Side-chain swaps in a minibinder against a Brevundimonas protein

The target is a PD-(D/E)XK endonuclease-like domain-containing protein from an unclassified Brevundimonas.

Target sequence: MDSATLAAFLPQMTSLLTVARRQGVVANVWSISGLKRDEVRNASVLASLFDRRLSDDRAQTFLSAFLERLKGEDRQRLPTKEELATGYSVQTEARPLGALDDRVDLSIEGADFLLLIEVKIDAREGAEQLSRYEAVLRLKARALGKRSALVYLSPIPAKSPPPSAFYADWSDVRRAALSVVAQRPRPERSFQDLLLAQFAEHVRSF

Starting binder sequence: SRRERYRRDAAFMERASDIALLLLDLTADDRAELEELQKRQDALLRDENPDEDDVQEYAADFIAWLRRTLERAQ

In silico complex, binder last:
Amino acid sequence: MDSATLAAFLPQMTSLLTVARRQGVVANVWSISGLKRDEVRNASVLASLFDRRLSDDRAQTFLSAFLERLKGEDRQRLPTKEELATGYSVQTEARPLGALDDRVDLSIEGADFLLLIEVKIDAREGAEQLSRYEAVLRLKARALGKRSALVYLSPIPAKSPPPSAFYADWSDVRRAALSVVAQRPRPERSFQDLLLAQFAEHVRSF
Amino acid sequence: SRRERYRRDAAFMERASDIALLLLDLTADDRAELEELQKRQDALLRDENPDEDDVQEYAADFIAWLRRTLERAQ
């Protein structure tokens, strides 16, 4: 990469950032709220941004964009856009038995699927724990007659993840959020689009 | 080092693409092309020893994309 060629874009980029500052983008609600790197609080925000009840059509579009960015095998286990459109619920759980670790889960359940997202910001989970978690998820989903998928969301991939687990990092979250926001021209963007864009910026350093 | 230079350039390109997504009102084709560029970038970053021709080709394609989107915004 020619660094001089990249530097030639700085004046235009700076001008664009000045416009963004004038539109209030600098006052990030997630930063002001003191979210920082708290896994429970960030997972709750992510859950809300995926939740159709709290964020109309943008939530489903965001969840779909996130799922498209997952790395993993057997993508047929993931819900389709049509299955998401039928309806789903989103729940956050600090594990009921979880005195021994800090794991935070997002459970996303539709008519035919159960998706579980393990959320990590500063810690890494071992392959053995992911395999046990996936096994429990599969049993639960089978009892409900549903497909299941486990997603490991972490800045760093697990070292020998079970082959059936999906992986995402926080850049995938950021990119999915921005891809949704960019679908609308700036004057047509909703308050939900602003929340997504600001969350994308908030998680940039994760 | 060569790897450190590559990572620094990747960080700049990530920031520039975020700014473009937020501020330039990209077309559907522009956004689809960016998604393909992002996949190529991720593959190069995972490669411990990426082919220099692939790195240079990616950089050229990203610069062309950025130039087009900035020009359209004027």

All structures and binding effects described here are computed rather than measured.

The first design makes the swap Arg67Tyr in the binder's third helix, where arginine rests against target Phe9. Here is what the swap is predicted to do: it lowers affinity. Tyrosine only grazes Phe9, and binder Ile63 loses touch with target Thr5. A stiff ring probably follows this surface less well than a flexible chain. The starting sequence remains the baseline.

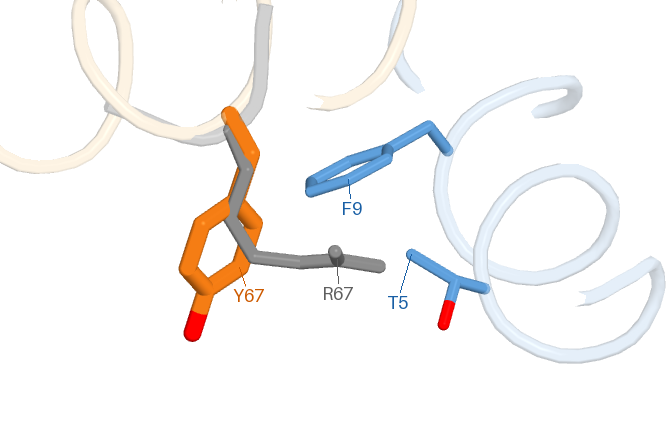
Arg67Tyr near target Thr5 and Phe9, with the old side chain gray, the new one orange and target residues blue. Throughout, dashed lines are the polar contacts of just the one model drawn; the text follows the consensus of the predictions, so the two can differ.

The next design combines Asp42Tyr, Leu66Gly and Leu70Thr. Asp42, in the second helix, forms a salt bridge with target Arg175; both third-helix leucines touch target Phe9, and Leu70 also meets Gln12 and Met13. Carrying these swaps, the binder is predicted to bind far worse than the baseline. No reliable pose emerges. Lost charge pairing, lost hydrophobic surface and a helix loosened by glycine could each contribute.

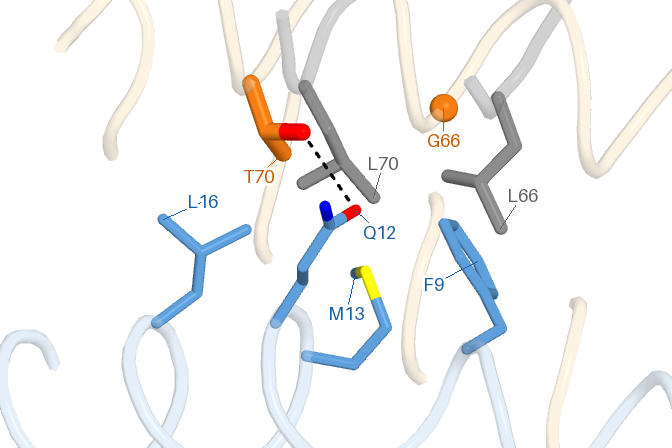
Leu70Thr and Leu66Gly with target Phe9, Gln12, Met13 and Leu16.

Leu66Ile alone changes the shape of a side chain lying on target Phe9. What this variant does to modelled binding is reduce it. Isoleucine still reaches Phe9, but binder Leu70 no longer does, and binder Asp9 and Phe12 leave target Leu6. Branching close to the backbone may disturb how the helices settle.

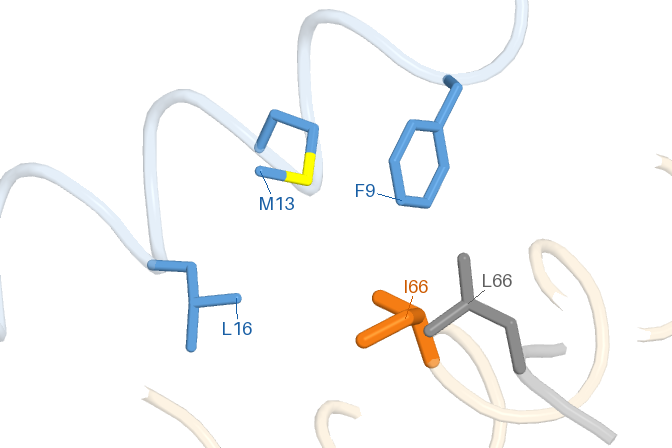
Leu66Ile with target Phe9, Met13 and Leu16.

Gln38Arg replaces a second-helix glutamine that hydrogen-bonds to target Arg69 and leans on Arg175. In silico, affinity improves over the baseline. Arginine still lies against Arg175, now with its charge near both that residue and target Arg174, which would ordinarily be unfavorable. Binder Asp42 moves clear of the similarly charged target Asp172, which may help, but the contacts do not readily explain the gain. This design becomes the baseline.

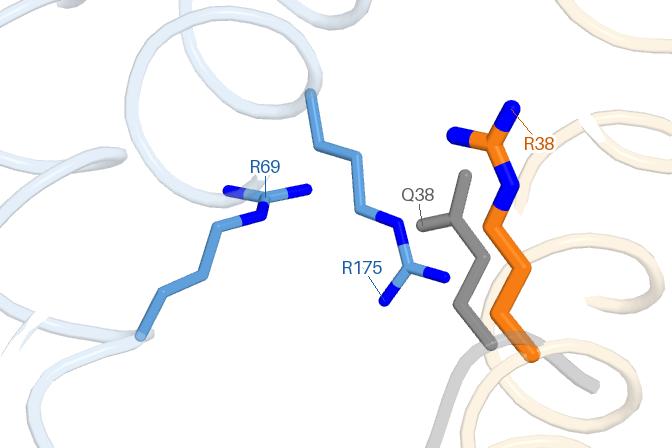
Gln38Arg with target Arg69 and Arg175.

Phe12Lys puts a charge in the first helix, in place of a ring that sits on target Leu6 and Leu10. The expectation from modelling is that it weakens binding. The pose shifts: lysine lies on target Phe9, while binder Asp9 and Met13 leave target Leu6. In this arrangement the ring probably helps hold the helix against the target's leucines.

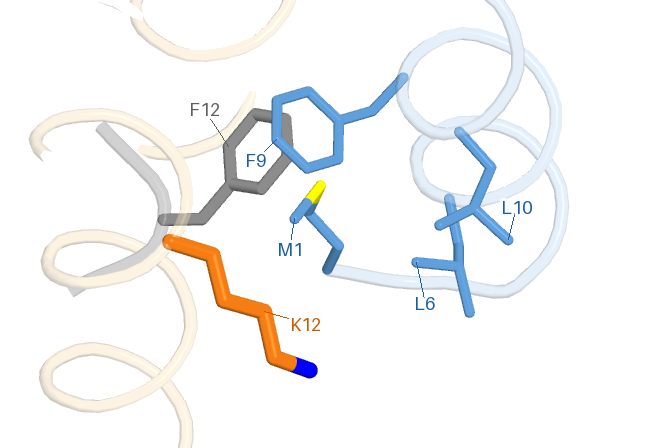
Phe12Lys with target Met1, Leu6, Phe9 and Leu10.

Arg31Ser shortens a second-helix residue that touches target Ala182. Computed for this swap: much weaker binding. The binder finds no dependable placement. Serine has less reach and favors helices less, though the modest original contact hardly accounts for so large a loss.

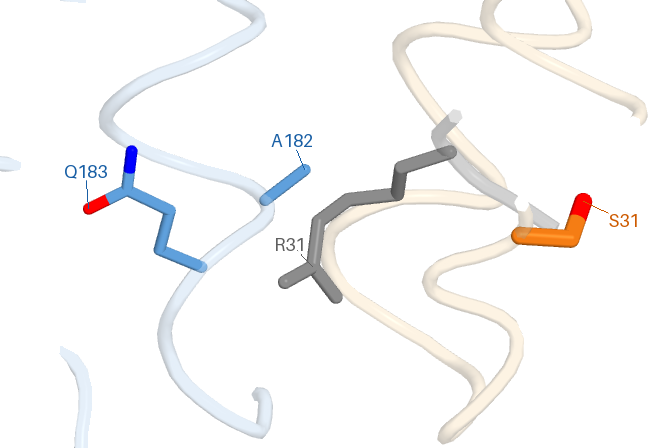
Arg31Ser, laid onto the earlier pose, with target Ala182 and Gln183.

Asp18Tyr, Gln56Ile and Leu70Thr come together. First-helix Asp18 pairs with target Arg174 and Arg204, third-helix Gln56 hydrogen-bonds to the backbone of target Met1, and Leu70 covers target Phe9, Gln12 and Met13. Here is their predicted effect: affinity drops sharply. In a shifted pose, Tyr18 lies on target Ala197 and Glu201, Ile56 has no lasting contact, and Thr70 hydrogen-bonds to target Gln12. The missing salt bridges are a plausible cause, though no swap is isolated.

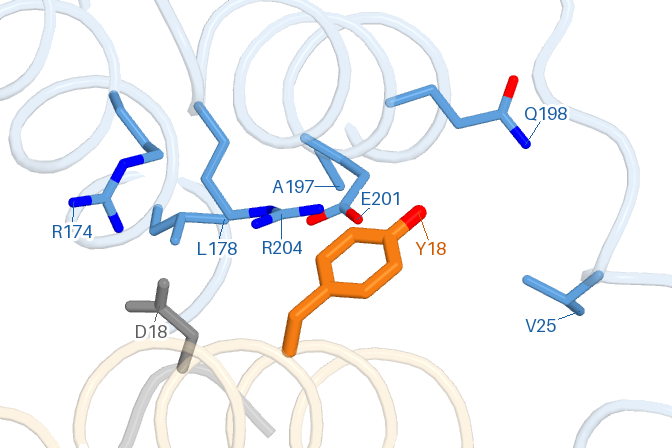
Asp18Tyr with target Arg174, Leu178, Ala197, Glu201 and Arg204.

Another design joins Asp18Arg, Asp25Glu and Gln56Met. Asp18 and Gln56 have the partners just described, and Asp25, in the loop after the first helix, holds target Arg186 by a salt bridge and a hydrogen bond to its backbone. Carrying all three, the binder is expected to bind far worse. Its position becomes uncertain. Arginine at 18 would face the target's own arginines, so repulsion may be part of the reason.

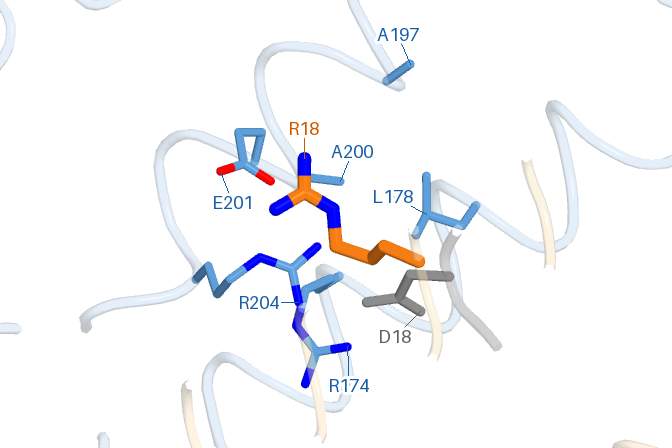
Asp18Arg, laid onto the earlier pose, with target Arg174, Leu178, Glu201 and Arg204.

Arg7Lys alters a first-helix residue with no lasting target contact. What it does to predicted binding is essentially nothing. Lysine also stays clear of the target and preserves the charge, which probably explains the tolerance despite small rearrangements nearby. The baseline is unchanged.

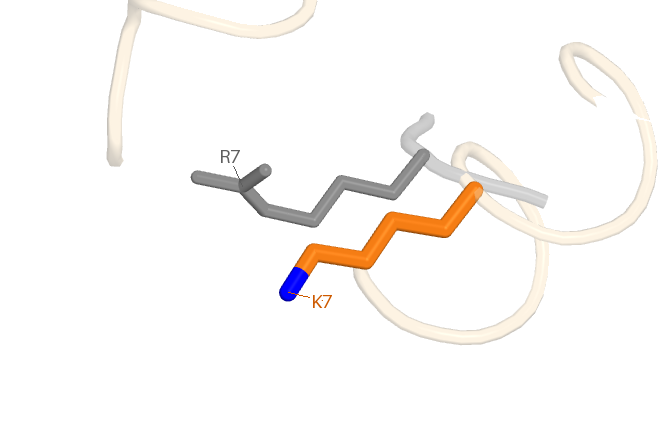
Arg7Lys, with no target residue close enough to draw.

Leu22Phe enlarges a residue near the end of the first helix, whose side chain meets target Leu178 and whose backbone hydrogen-bonds to target Arg189. In silico, affinity declines steeply. The ring keeps the backbone bond and reaches target Val25, Leu194 and Ala197, while binder Asp9 and Phe12 leave target Leu6. The patch suits a hydrophobic group, but a broad, rigid one may seat the helix poorly.

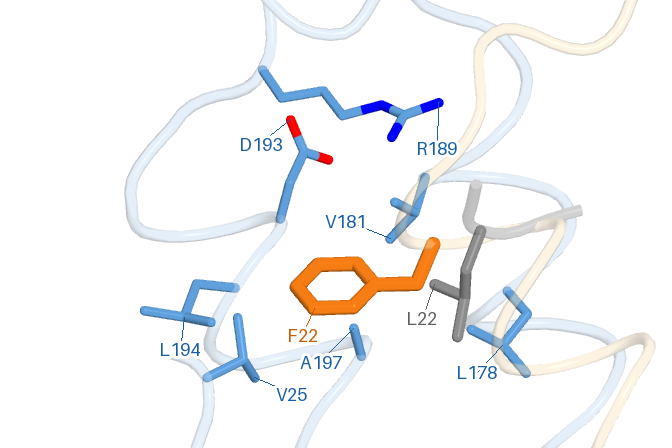
Leu22Phe with target Val25, Leu178, Arg189, Leu194 and Ala197.

Leu21Val, Leu23Asp and Ile63Val form the next design. In the first helix, Leu21 touches target Ala182 and Leu23 covers target Leu16 and Ala20, their backbones bonding to target Arg189 and Arg186 respectively. Ile63 sits on target Thr5, Leu6 and Phe9. The prediction is that these swaps greatly weaken binding. Val21 scarcely reaches the target, Val63 touches target Met1 and Phe9, and Asp23 gains a salt bridge with Arg186. That bridge apparently cannot offset the lost packing and backbone bonds.

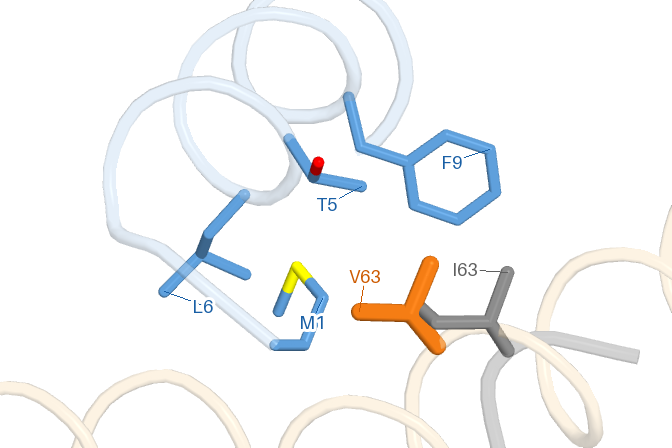
Ile63Val with target Met1, Thr5, Leu6 and Phe9.

Glu14Lys, Gln41Arg and Gln56Arg add positive charge to each helix. Glu14 pairs with target Arg174 and Arg175, Gln41 brushes Arg175, and Gln56 contacts target Met1. Computed for this set: much weaker binding. No convincing complex forms. Replacing salt bridges with like charges beside the target's arginines is a likely contributor.

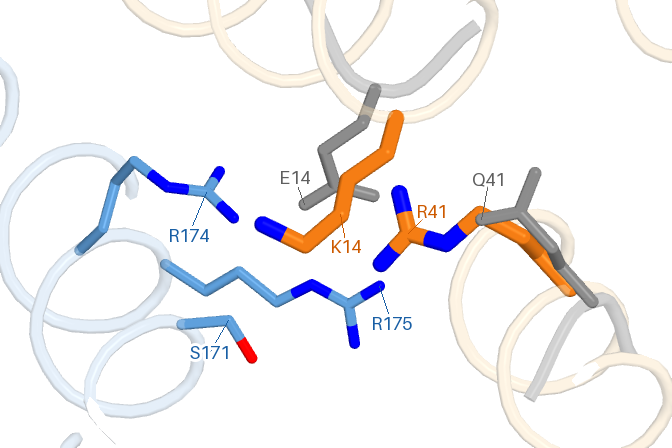
Glu14Lys and Gln41Arg, laid onto the earlier pose, with target Ser171, Arg174 and Arg175.

Leu21Asn, Leu23Ile and Arg31Asn change the residues around the first loop. Leu21 and Arg31 both touch target Ala182, and Leu23 lies on target Leu16 and Ala20. Here is what modelling says they do: they lower affinity greatly. The pose is unresolved. Short polar side chains may cover Ala182 poorly, in keeping with Arg31Ser, but the effects cannot be separated.

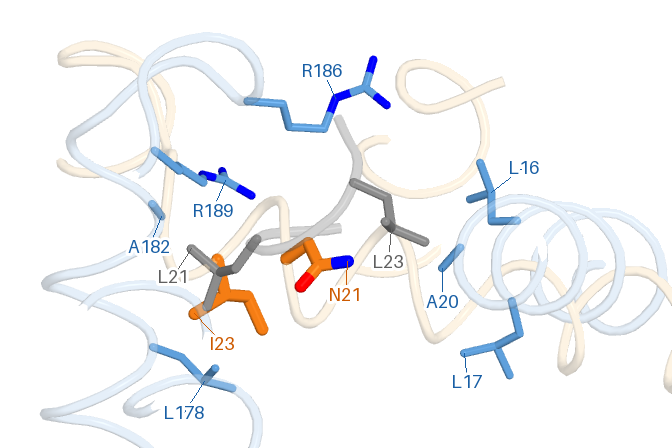
Leu23Ile and Leu21Asn, laid onto the earlier pose, with target Leu16, Ala20, Leu178, Ala182, Arg186 and Arg189.

Arg7Lys returns alongside Leu22Met and Leu23Val. Arg7 lacks a steady partner, Leu22 rests on target Leu178, and Leu23 on target Leu16 and Ala20. Carrying these swaps, the binder is predicted to bind better than the baseline. Met22 keeps Leu178 and adds target Ala197. Val23 nestles among target Val19, Ala20 and Gln23, its backbone bonding to Gln23 as well as Arg186. Since Arg7Lys alone is neutral, the gain probably comes from a better fit at 22, 23 or both. All three swaps enter the baseline.

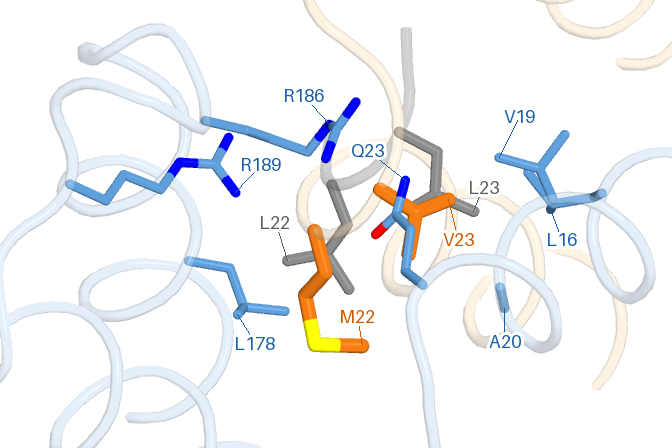
Leu23Val and Leu22Met with target Leu16, Val19, Ala20, Gln23, Leu178, Arg186 and Arg189.

Leu21Gln, Val23Ile and Leu66Lys follow. Leu21 now touches target Leu178 and Ala182, Val23 occupies its new niche, and Leu66 meets target Gln12. What this variant does to computed binding is reduce it severely. No trustworthy pose is found. Polar groups replacing the leucines could cost packing, and isoleucine might crowd the niche.

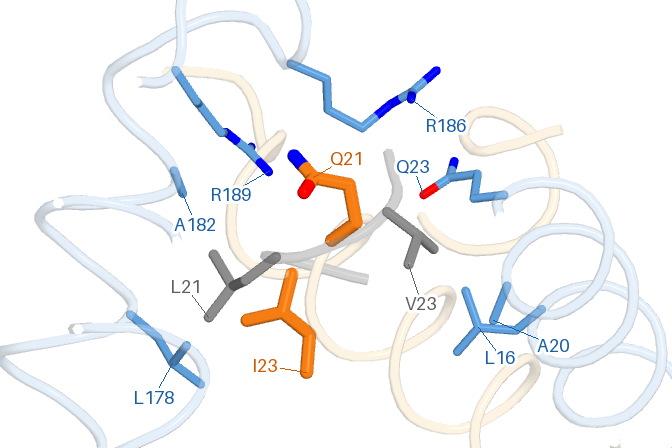
Val23Ile and Leu21Gln, laid onto the earlier pose, with target Ala20, Gln23, Leu178 and Ala182.

Phe12Lys is tried on this baseline, where the ring lies on target Phe9 and Met13 rather than Leu6 and Leu10. In silico, affinity improves. Lysine keeps contact with Phe9, and binder Ile19 meets target Met13. Binder Met22 gives up target Leu178 and its backbone bond to Arg189, but gains Val25 and Leu194. With the ring already off the leucines, replacing it probably costs little and may let the helix settle, which would explain the reversal. The swap joins the baseline.

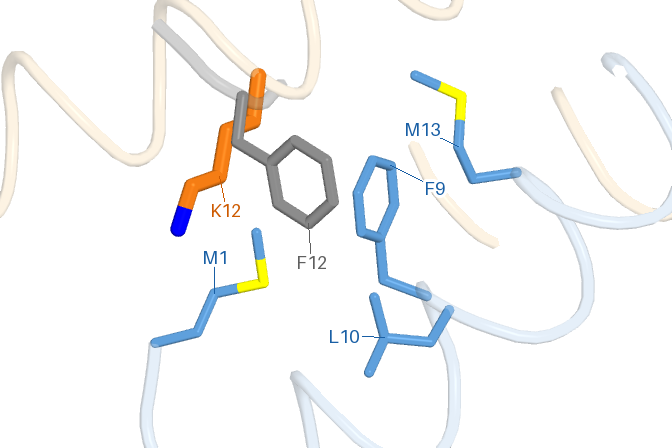
Phe12Lys with target Met1, Phe9, Leu10 and Met13.

Asp18Ser, Leu66Gln and Leu70Trp are combined. Asp18 still pairs with target Arg174 and Arg204, and both leucines lie on target Gln12 and Leu16, with Leu70 also reaching Ser15. The modelled expectation is that binding weakens greatly. The binder has no well-defined placement. Serine cannot form the salt bridges, and a polar 66 or bulky 70 may spoil the packing.

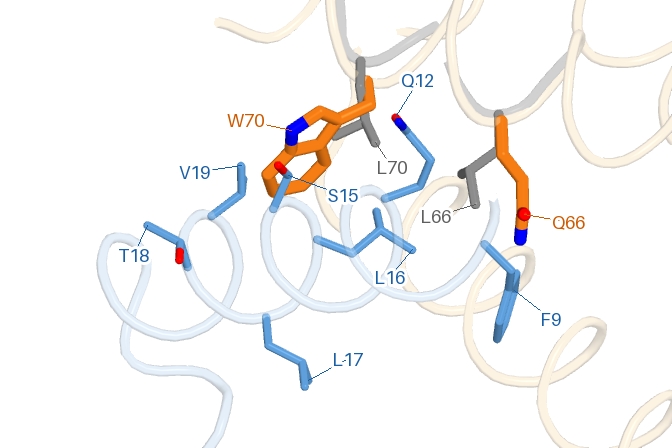
Leu70Trp and Leu66Gln, laid onto the earlier pose, with target Phe9, Gln12, Ser15 and Leu16.

Gln56Glu adds a charge to a residue that now only skims target Asp2. Computed for this swap: about the same binding. Glutamate sits near the like charge of Asp2, binder Leu24 gains target Val19, and binder Asp42 loses its bridge to target Arg175. Water probably softens the repulsion at this edge. The baseline stays.

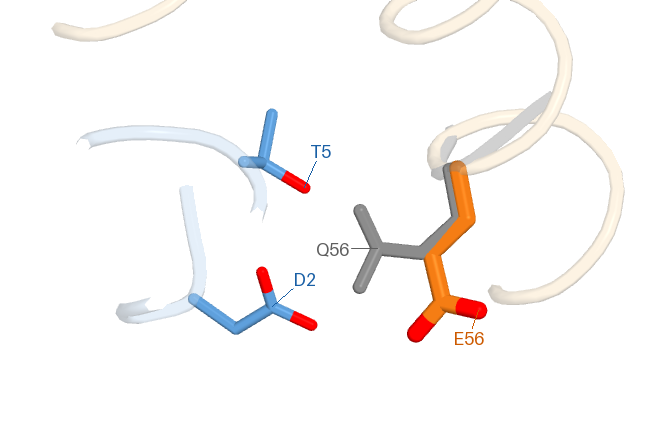
Gln56Glu with target Asp2 and Thr5.

The best design overall carries Arg7Lys, Phe12Lys, Leu22Met, Leu23Val and Gln38Arg. It is predicted to bind far better than the starting binder, with a confidently modelled interface.

Final binder sequence: SRRERYKRDAAKMERASDIALMVLDLTADDRAELEELRKRQDALLRDENPDEDDVQEYAADFIAWLRRTLERAQ

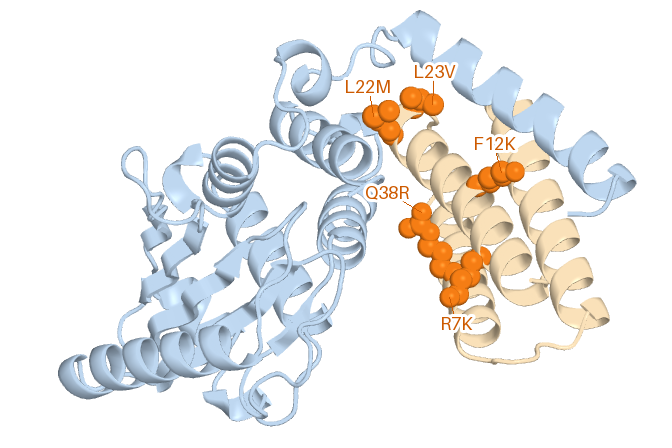
The final complex, with the target pale blue, the binder pale orange and side chains that differ from the start as orange spheres.

Against this target, the predictions favor acidic residues facing its arginines: binder Glu14 at Arg174 and Arg175, Asp18 at Arg174 and Arg204, and Asp25 at Arg186. Every design that removes the acid at 14 or 18 fares far worse, although always with other swaps present. Binder Arg15 supplies the opposite pairing, with target Glu201.

They also favor carefully sized hydrophobic residues where the first helix ends: leucine at 21 against target Ala182, flexible methionine at 22 against Val25, Leu194 and Ala197, and compact valine at 23 among Val19, Ala20 and Gln23. Binder Ile63, Leu66, Arg67 and Leu70 cover the target helix from Ala8 to Leu16. Arginine is preferred at 31 and 38, for less evident reasons, while position 7 tolerates lysine and 56 glutamate.

The predictions argue against phenylalanine at 22, serine at 31, isoleucine at 66 and tyrosine at 67, and less directly against polar groups at 21, 23 and 66. Lysine at 12 is favored only after the swaps at 7, 22 and 23, so a residue's value depends on how the rest of the binder sits.